Interviewer: A tryptophan sits on a helix of the target, flanked by arginines on one side and a glutamate on the other. The protein is a LysR family transcriptional regulator from Pseudomonas.

The target sequence is: MDVRHGRPNWPSYEVRTVRNEAVAVLAAPGLLAQRPVSQAADLLDCELILSEATLLKWPEWFAQQGLALPEKPYTLSFDRSYMTLEAASLGLGFALESTLLARKYLDSGALVEVAPQAFSAPVAAHHLVFPKAHSSFPRVRRFLGWMESELGHDFVF

The starting minibinder, of 88 residues, is: SDEEEIKSLLRELIRLVKKGEKSSDEEINNVVDQIAEYARMGKVSLVLHSMYSVYMEIADSPDDDTEDNILYAFEAGRFVLRRIFFGQ

The two are predicted to dock like this:
């Protein structure tokens, strides 16, 4: 059963959600110290790293903030999120990426969220979907228990 | 299909984990990176489904080694989950 985004409404199936994912504006602390950002418009003058892998891209993010991002070439563009995050952690620009994918950088302090109350954008959560008849099977409970042990609070019933 | 490719990569990862010290970290990381690429393309739920599917194949097997193979599958799955959700 393949559910990529959104919550399925299939009454004969169980859905287990990996925590609702958010896309955030991320920057190295040193870059943010040089380029303070207090409102979305401040980012129009910043180096923006394009991640082709992310579900929410800069033009759509700016539109959600009530702004238009002019068409212009990006100085840095990557087709892999980990490359985007690594470049941002080196202070090369601002990234727009999943906080789940960025967790190690956020935990270490190599990246910080810029204005998370205003700039964080929820995206569709990820799901594991399986028939309701399976939920009582010991082998299924074992798999779910294992996933919970690995993901902790990010794995929700 | 992407699902069959992911399952094939998962089975290979389990094989490498089962080999233990005979497998290099480079071999393991290469397979994990290939699986994680599907996640970076927005197919996280497909990767999770594929993990469930491969686990069920192992857990339903009448093989004498089923318990050991489940533990290898969990070890392999940990590499994948850590790469996808924790950047490790």
């Amino acid at each position: 059963m393949d559910v990529r985004h959104g919550r399925p409404n299939w009454p004969s199936y169980e859905v287990r959600t990996v925590r609702n994912e958010a896309v955030a504006v991320l920057a190295a602390p040193g870059l943010l110290a040089q380029r303070p950002v207090s409102q979305a418009a401040d980012l129009l003058d910043c180096e923006l790293i394009l991640s082709e892998a992310t579900l929410l891209k800069w033009p759509e993010w700016f539109a959600q903030q009530g702004l238009a991002l002019p068409e212009k070439p990006y100085t840095l563009s990557f087709d892999r999120s980990y490359m985007t995050l690594e470049a941002a952690s080196l202070g090369l620009g601002f990234a727009l990426e999943s906080t789940l994918l960025a967790r190690k950088y956020l935990d270490s302090g190599a990246l910080v969220e810029v204005a998370p109350q205003a700039f964080s954008a929820p995206v569709a959560a990820h799901h594991l979907v399986f028939p309701k008849a399976h939920s009582s099977f010991p082998r299924v409970r074992r798999f779910l228990g294992w996933m919970e042990s690995e993901l902790g609070h990010d794995f929700v019933f | 299909s992407d699902e069959e490719e992911i399952k094939s990569l998962l089975r290979e990862l389990i094989r490498l984990v089962k080999k233990g010290e005979k497998s290099s970290d480079e071999e393991i990381n290469n397979v994990v990176d290939q699986i994680a690429e599907y996640a970076r393309m927005g197919k996280v739920s497909l990767v999770l489904h594929s993990m469930y599917s491969v686990y069920m194949e192992i857990a339903d097997s009448p093989d004498d080694d089923t318990e050991d193979n489940i533990l290898y599958a969990f070890e392999a799955g940990r590499f994948v989950l850590r790469r996808i959700f924790f950047g490790q």

How do they meet?

Designer: The structures and binding effects here are all computed, and none of these binders has been made or assayed. Binder helices 3 and 4 lie against that tryptophan, Trp146, and its neighbours Arg139, Arg142, Phe143, Glu150 and Leu151. Helix 3 also reaches target strands around Val3 and His126. Each mutant of the binder is compared with the parent sequence, meaning the best design so far.

Interviewer: What does p.Arg40Thr/p.Phe85Tyr do?

Designer: It is predicted to be beneficial and becomes the parent sequence. In helix 2, Arg40 only grazes target Tyr82, whereas Thr40 rests against target Leu101. In helix 4, Tyr85 keeps the phenylalanine's contacts with target Leu100 and Leu151, trades Val18 for Arg19, and packs against and hydrogen-bonds to His126. The added hydroxyl may help, but the mutations arrive together, so neither can take the credit.

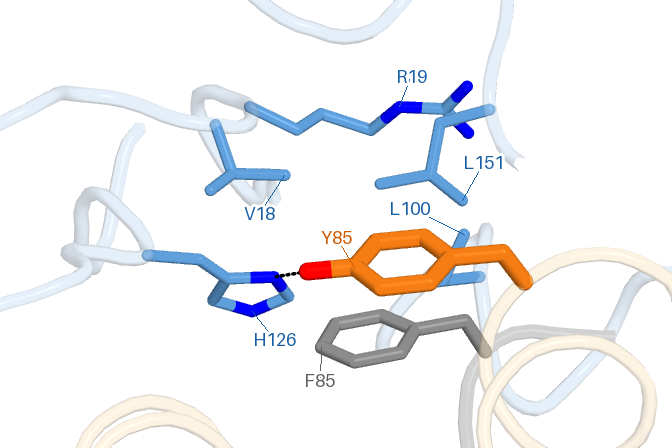
The p.Phe85Tyr site, with the old side chain gray, the new one orange, and target Val18, Arg19, Leu100, His126 and Leu151 blue. The close-ups each come from a single predicted structure, whose polar contacts are dashed; only those that persist from model to model count as bonds in the text.

Interviewer: And a larger ring there, p.Tyr85Trp?

Designer: Predicted binding is weaker. Tryptophan retains only target Leu151, losing Arg19, Leu100 and His126, and binder Thr40 leaves target Leu101. The indole probably fits this spot less well than tyrosine does.

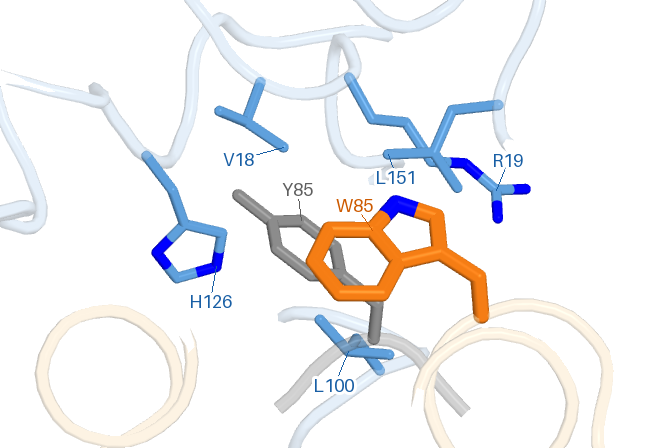
The p.Tyr85Trp site with target Arg19, Leu100, His126 and Leu151.

Interviewer: What about p.Phe74Trp, also in helix 4?

Designer: It is predicted to be neutral, so Phe74 stays. Either ring lies against target Arg142 and Trp146. The binder shifts, gaining contacts that include a salt bridge from its Glu37 to target Lys104, while losing those along the target's His127 to Val129 stretch.

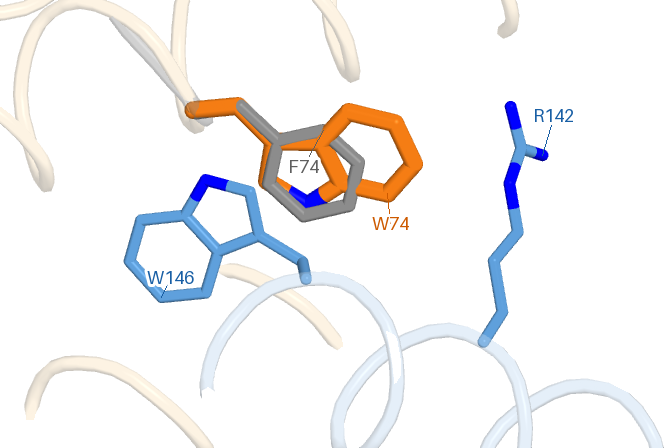
The p.Phe74Trp site with target Arg142 and Trp146, the old binder overlaid on the new pose.

Interviewer: How does p.Phe86Val fare?

Designer: It scores about level with the parent sequence and is not kept. Phe86, at the end of helix 4, touches target Leu151, while valine merely brushes target Arg103. That ring's contact seems dispensable.

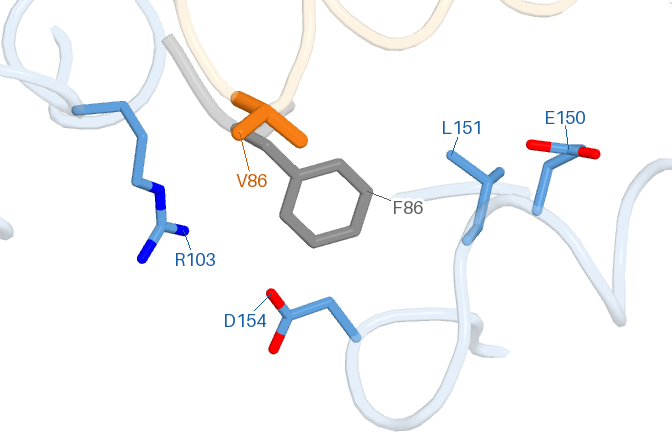
The p.Phe86Val site with target Arg103, Glu150, Leu151 and Asp154.

Interviewer: And p.His49Tyr, in helix 3?

Designer: Predicted binding is essentially unchanged, and the parent sequence stands. Histidine hydrogen-bonds to the backbone of target Val129, whereas tyrosine only skims Leu128 and Val129. This suggests that the bond contributes little.

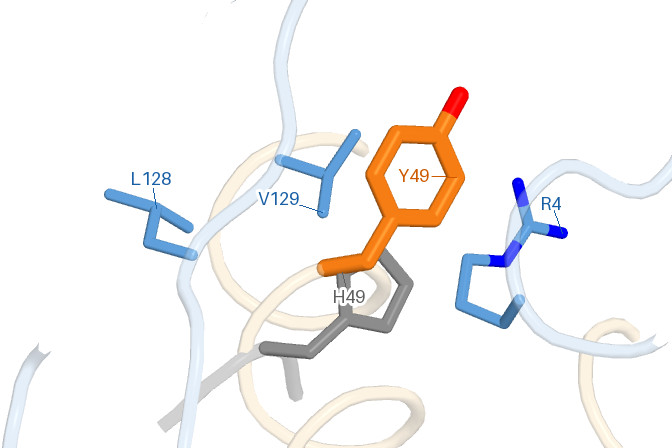
The p.His49Tyr site with target Arg4, Leu128 and Val129.

Interviewer: What happens with p.Met41Lys/p.Tyr85Phe?

Designer: This mutant scores below the parent sequence. Met41 in helix 2 hardly reaches target Ala53, and lysine finds no lasting partner. Phe85 returns to target Val18, giving up Arg19 and the His126 hydrogen bond, and helix 3 loses contacts with target His127 to Val129. That fits a useful role for the tyrosine hydroxyl, though the lysine may share the blame.

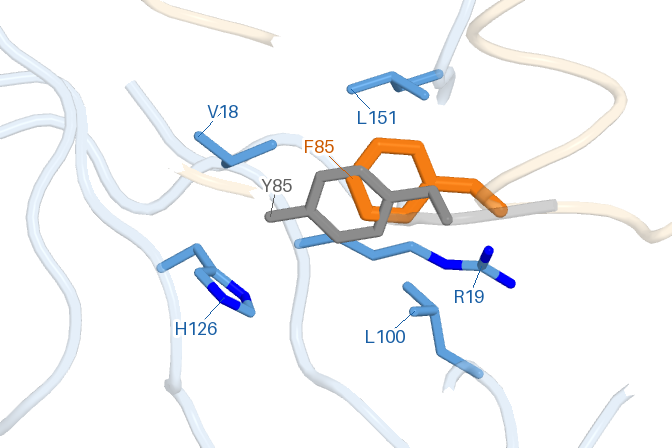
The p.Tyr85Phe site with target Val18, Arg19, Leu100, His126 and Leu151.

Interviewer: What about p.Tyr52Leu, in the middle of helix 3?

Designer: The mutation is predicted to be neutral and is not carried forward. Tyr52 lies against target Leu128, Phe130, Val140 and Phe143 and hydrogen-bonds to His134; leucine touches just Met1 and Phe143. New contacts elsewhere, including binder Leu48 with target Val3 and binder His49 with target Asp2, may offset the losses.

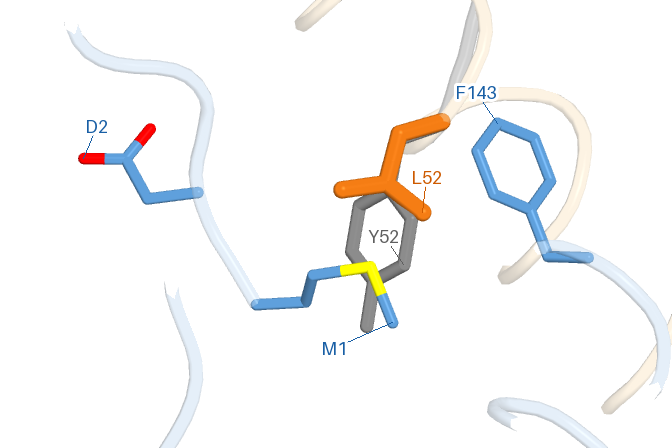
The p.Tyr52Leu site with target Met1, Asp2 and Phe143, the old binder overlaid on the new pose.

Interviewer: And p.Met51Leu/p.Met56Pro, in the same helix?

Designer: The pair is predicted to be deleterious. Met51 rests on target Trp146, and Met56 on target Arg139 and Val140, but neither replacement holds a steady contact. Proline may distort the helix, and branched leucine may lack methionine's reach; their effects cannot be separated here.

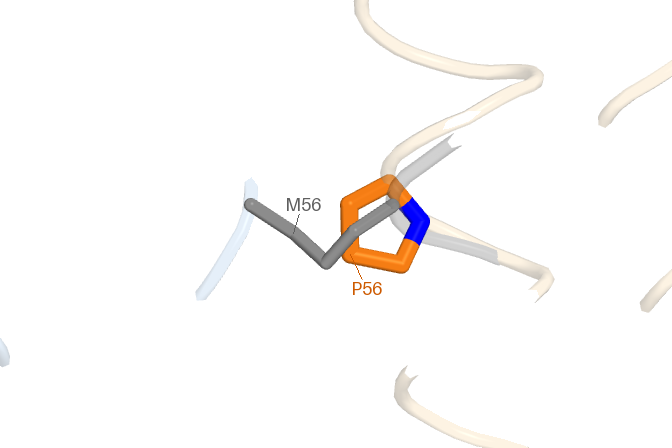
The p.Met56Pro site, the old binder overlaid on the new pose, with no target residue near enough to draw.

Interviewer: How does p.Leu48Phe/p.Ala59Thr compare?

Designer: Predicted binding is weaker. In helix 3, Phe48 adds target Val3 and Met147 to leucine's contact with Val18, and Thr59 hydrogen-bonds to target Arg139 where alanine simply packs. Other contacts come and go, with losses at target Leu101, His127 and Val129. The contacts do not clearly explain the decline.

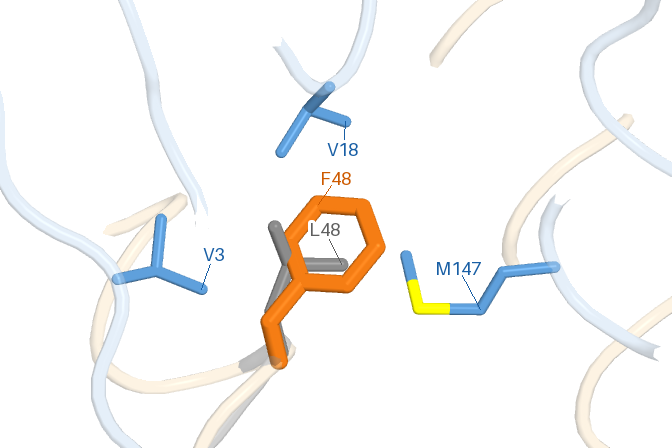
The p.Leu48Phe site with target Val3, Val18 and Met147, the old binder overlaid on the new pose.

Interviewer: What does p.Met51Asn do?

Designer: It scores far below the parent sequence. Met51 lies against target Trp146, and with asparagine the binder has no reliable predicted placement. Since this is a lone mutation, the loss belongs to position 51. A short polar amide is presumably a poor substitute for a flexible hydrophobic chain against an indole.

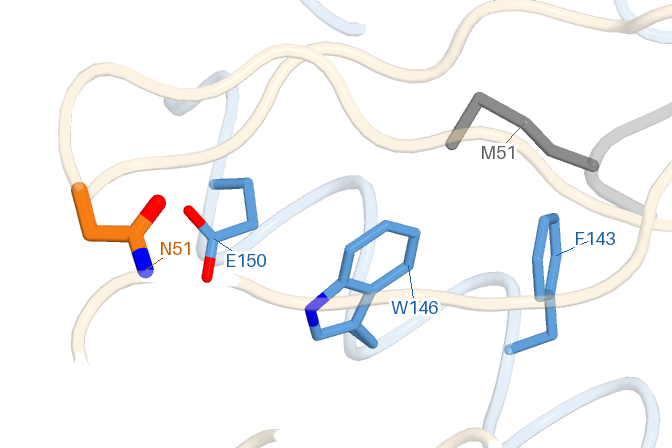
The p.Met51Asn mutant overlaid on the earlier pose, with target Phe143, Trp146 and Glu150.

Interviewer: And p.Met56Val/p.Ile84Trp?

Designer: Predicted binding is much weaker. In the parent sequence, Met56 meets target Arg139 and Val140, and Ile84 in helix 4 grazes target Leu100. The mutant's pose is too uncertain to read contacts from. Valine's low helix propensity or tryptophan's bulk could be responsible.

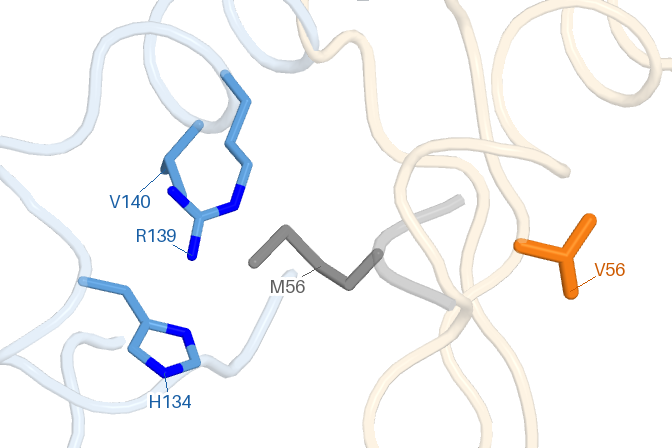
The p.Met56Val site overlaid on the earlier pose, with target His134, Arg139 and Val140.

Interviewer: What about p.Leu81Ile, in helix 4?

Designer: It is predicted to be neutral, and leucine stays. Isoleucine keeps target Glu150 and Leu151 but loses Trp146, so a similar hydrophobic side chain appears adequate even without reaching the tryptophan.

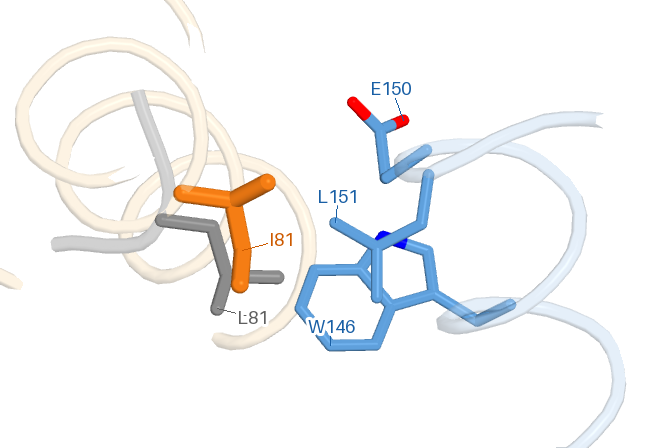
The p.Leu81Ile site with target Trp146, Glu150 and Leu151.

Interviewer: How does p.Val44Ile/p.Phe86Tyr fare?

Designer: It scores about the same as the parent sequence, so neither mutation is kept. Either side chain at position 44, early in helix 3, sits against target His126. Tyr86 replaces packing on target Leu151 with hydrogen bonds to that residue's backbone and to target Asp154. Such bonds may do little more than replace bonds to water.

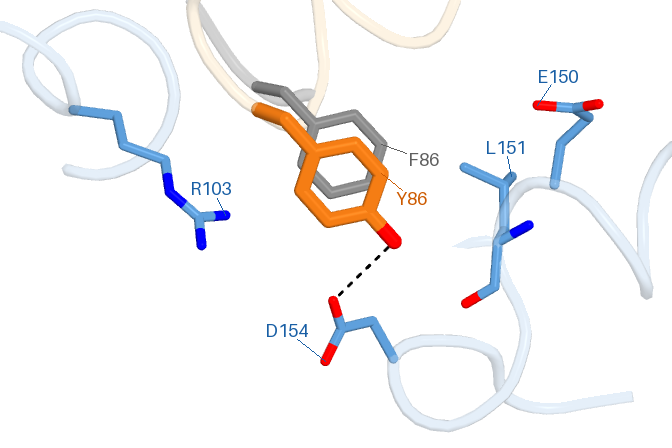
The p.Phe86Tyr site with target Arg103, Glu150, Leu151 and Asp154.

Interviewer: And p.Tyr55Glu/p.Tyr85Leu?

Designer: This mutant is predicted to be strongly deleterious, with no dependable pose. Tyr55 in helix 3 normally lies against target Arg139 and Phe143 and hydrogen-bonds to the Arg139 backbone, while Tyr85 occupies the patch around target Leu100 and His126. Removing both rings may loosen separate parts of the interface at once, but their shares are unknown.

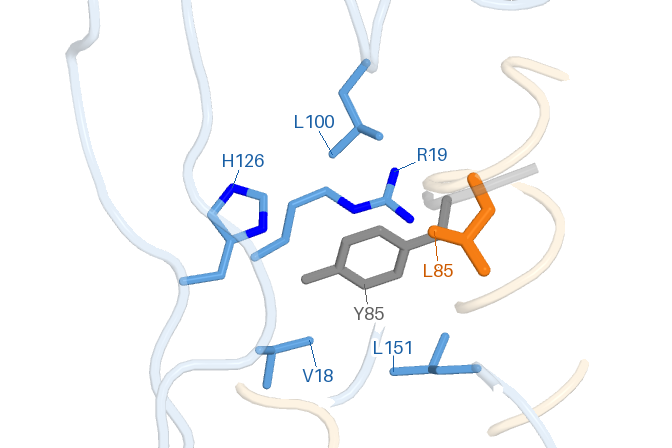
The p.Tyr85Leu site overlaid on the earlier pose, with target Arg19, Leu100, His126 and Leu151.

Interviewer: What happens with p.Asp60Tyr/p.Glu67His?

Designer: Predicted binding hardly changes, and the parent sequence is retained. Asp60 in helix 3 and Glu67 in helix 4 form salt bridges with target Arg139 and Arg142, respectively. Tyr60 still packs against the former and His67 hydrogen-bonds to the latter. Together with rearranged helix 3 contacts, that may compensate for the lost charges.

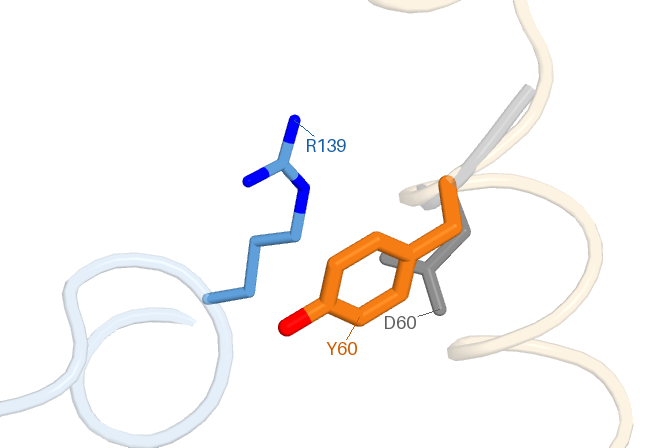
The p.Asp60Tyr site with target Arg139, the old binder overlaid on the new pose.

Interviewer: What about p.His49Thr?

Designer: Predicted binding is stronger, and this becomes the parent sequence. Position 49 now hydrogen-bonds to the backbone of target Val3 instead of Val129. Binder Met41, Leu48 and Tyr52 gain target Tyr82, Val3 and Met1, respectively, while contacts with target Leu101, His127 and Leu128 go. Similar shifts occur in mutants that bring no gain, so the advantage may lie in how the small threonine fits against the target's first strand.

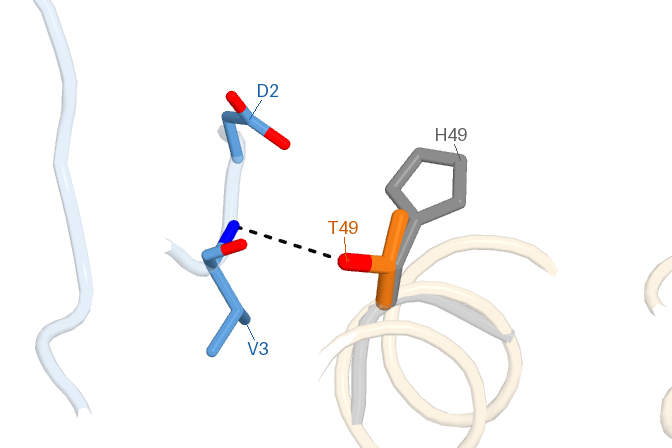
The p.His49Thr site with target Asp2 and Val3, the old binder overlaid on the new pose.

Interviewer: And p.Met56Glu?

Designer: It is predicted to be beneficial and is carried forward. Methionine only packs against target Arg139, whereas glutamate forms a salt bridge with it. Binder Thr49 also gains target Asp2, although binder Ala59 loses a backbone hydrogen bond to that arginine. Glutamate probably suits the position because it complements the charge and sits comfortably in a helix.

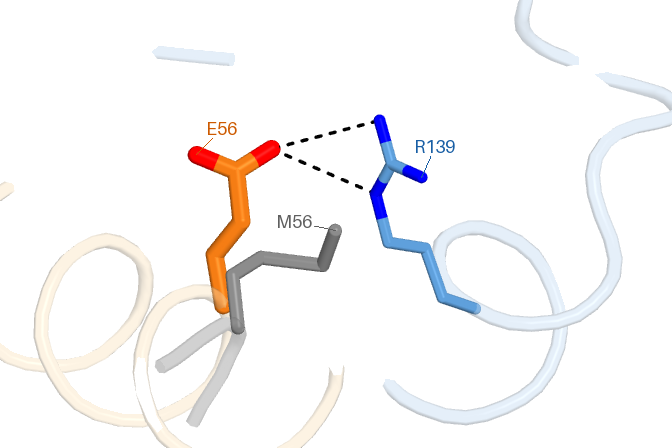
The p.Met56Glu site with target Arg139.

Interviewer: What does p.Phe74His do?

Designer: It scores roughly level with the parent sequence and is not adopted. Phe74 touches target Arg142, Phe143 and Trp146. Histidine keeps only Trp146, adding a backbone hydrogen bond to it. Every ring tried here retains that tryptophan contact, which may explain the tolerance.

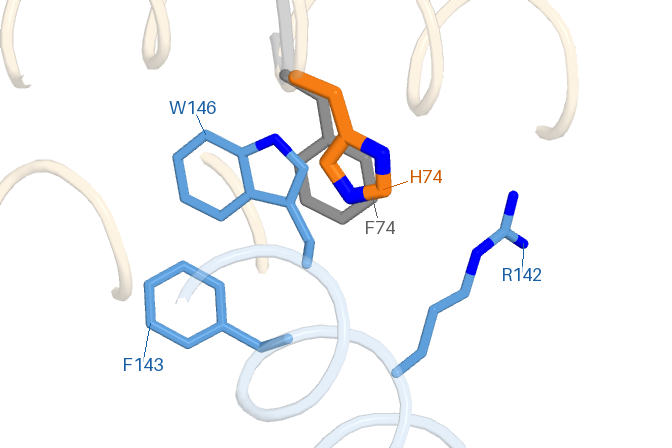
The p.Phe74His site with target Arg142, Phe143 and Trp146.

Interviewer: Which design comes out best overall?

Designer: The one carrying p.Arg40Thr/p.His49Thr/p.Met56Glu/p.Phe85Tyr. Its predicted binding is far stronger than the starting design's, and its interface is modelled with confidence.

Its sequence is: SDEEEIKSLLRELIRLVKKGEKSSDEEINNVVDQIAEYATMGKVSLVLTSMYSVYEEIADSPDDDTEDNILYAFEAGRFVLRRIYFGQ

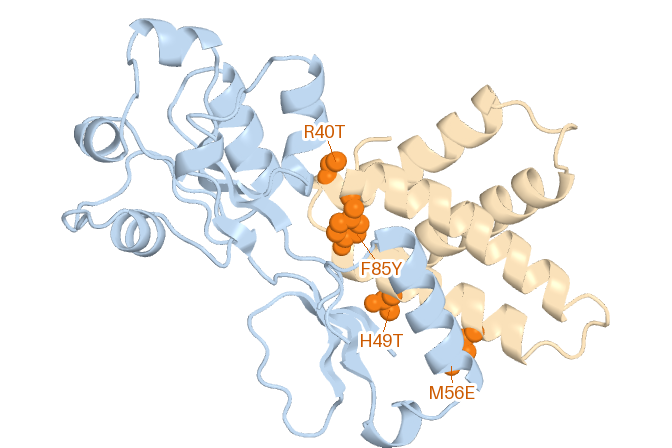
The whole final complex, with the target pale blue, the binder pale orange and side chains that differ from the start as orange spheres.

Interviewer: So what does this target want from a binder?

Designer: The predictions favor a hydrophobic centre on helices 3 and 4, with binder Met51, Tyr55, Phe74 and Leu81 covering the target helix around Phe143 and Trp146. Met51 has the clearest individual support. At binder position 85 they favor tyrosine, beside target Leu100 and Leu151, although its hydrogen bond to His126 is absent from the final model. Around that centre they favor threonine at 49, bonded to the backbone of target Val3, and glutamate at 56, paired with target Arg139.

Binder positions 44, 52, 60, 67, 74, 81 and 86 tolerate the replacements tried, without predicted gain. The clearest things to avoid are a short polar residue like asparagine at 51 and tryptophan at 85. Proline or valine at 56, larger rings at 48 or 84, and loss of the tyrosines at 55 and 85 also look unfavorable, though that evidence comes from paired mutations.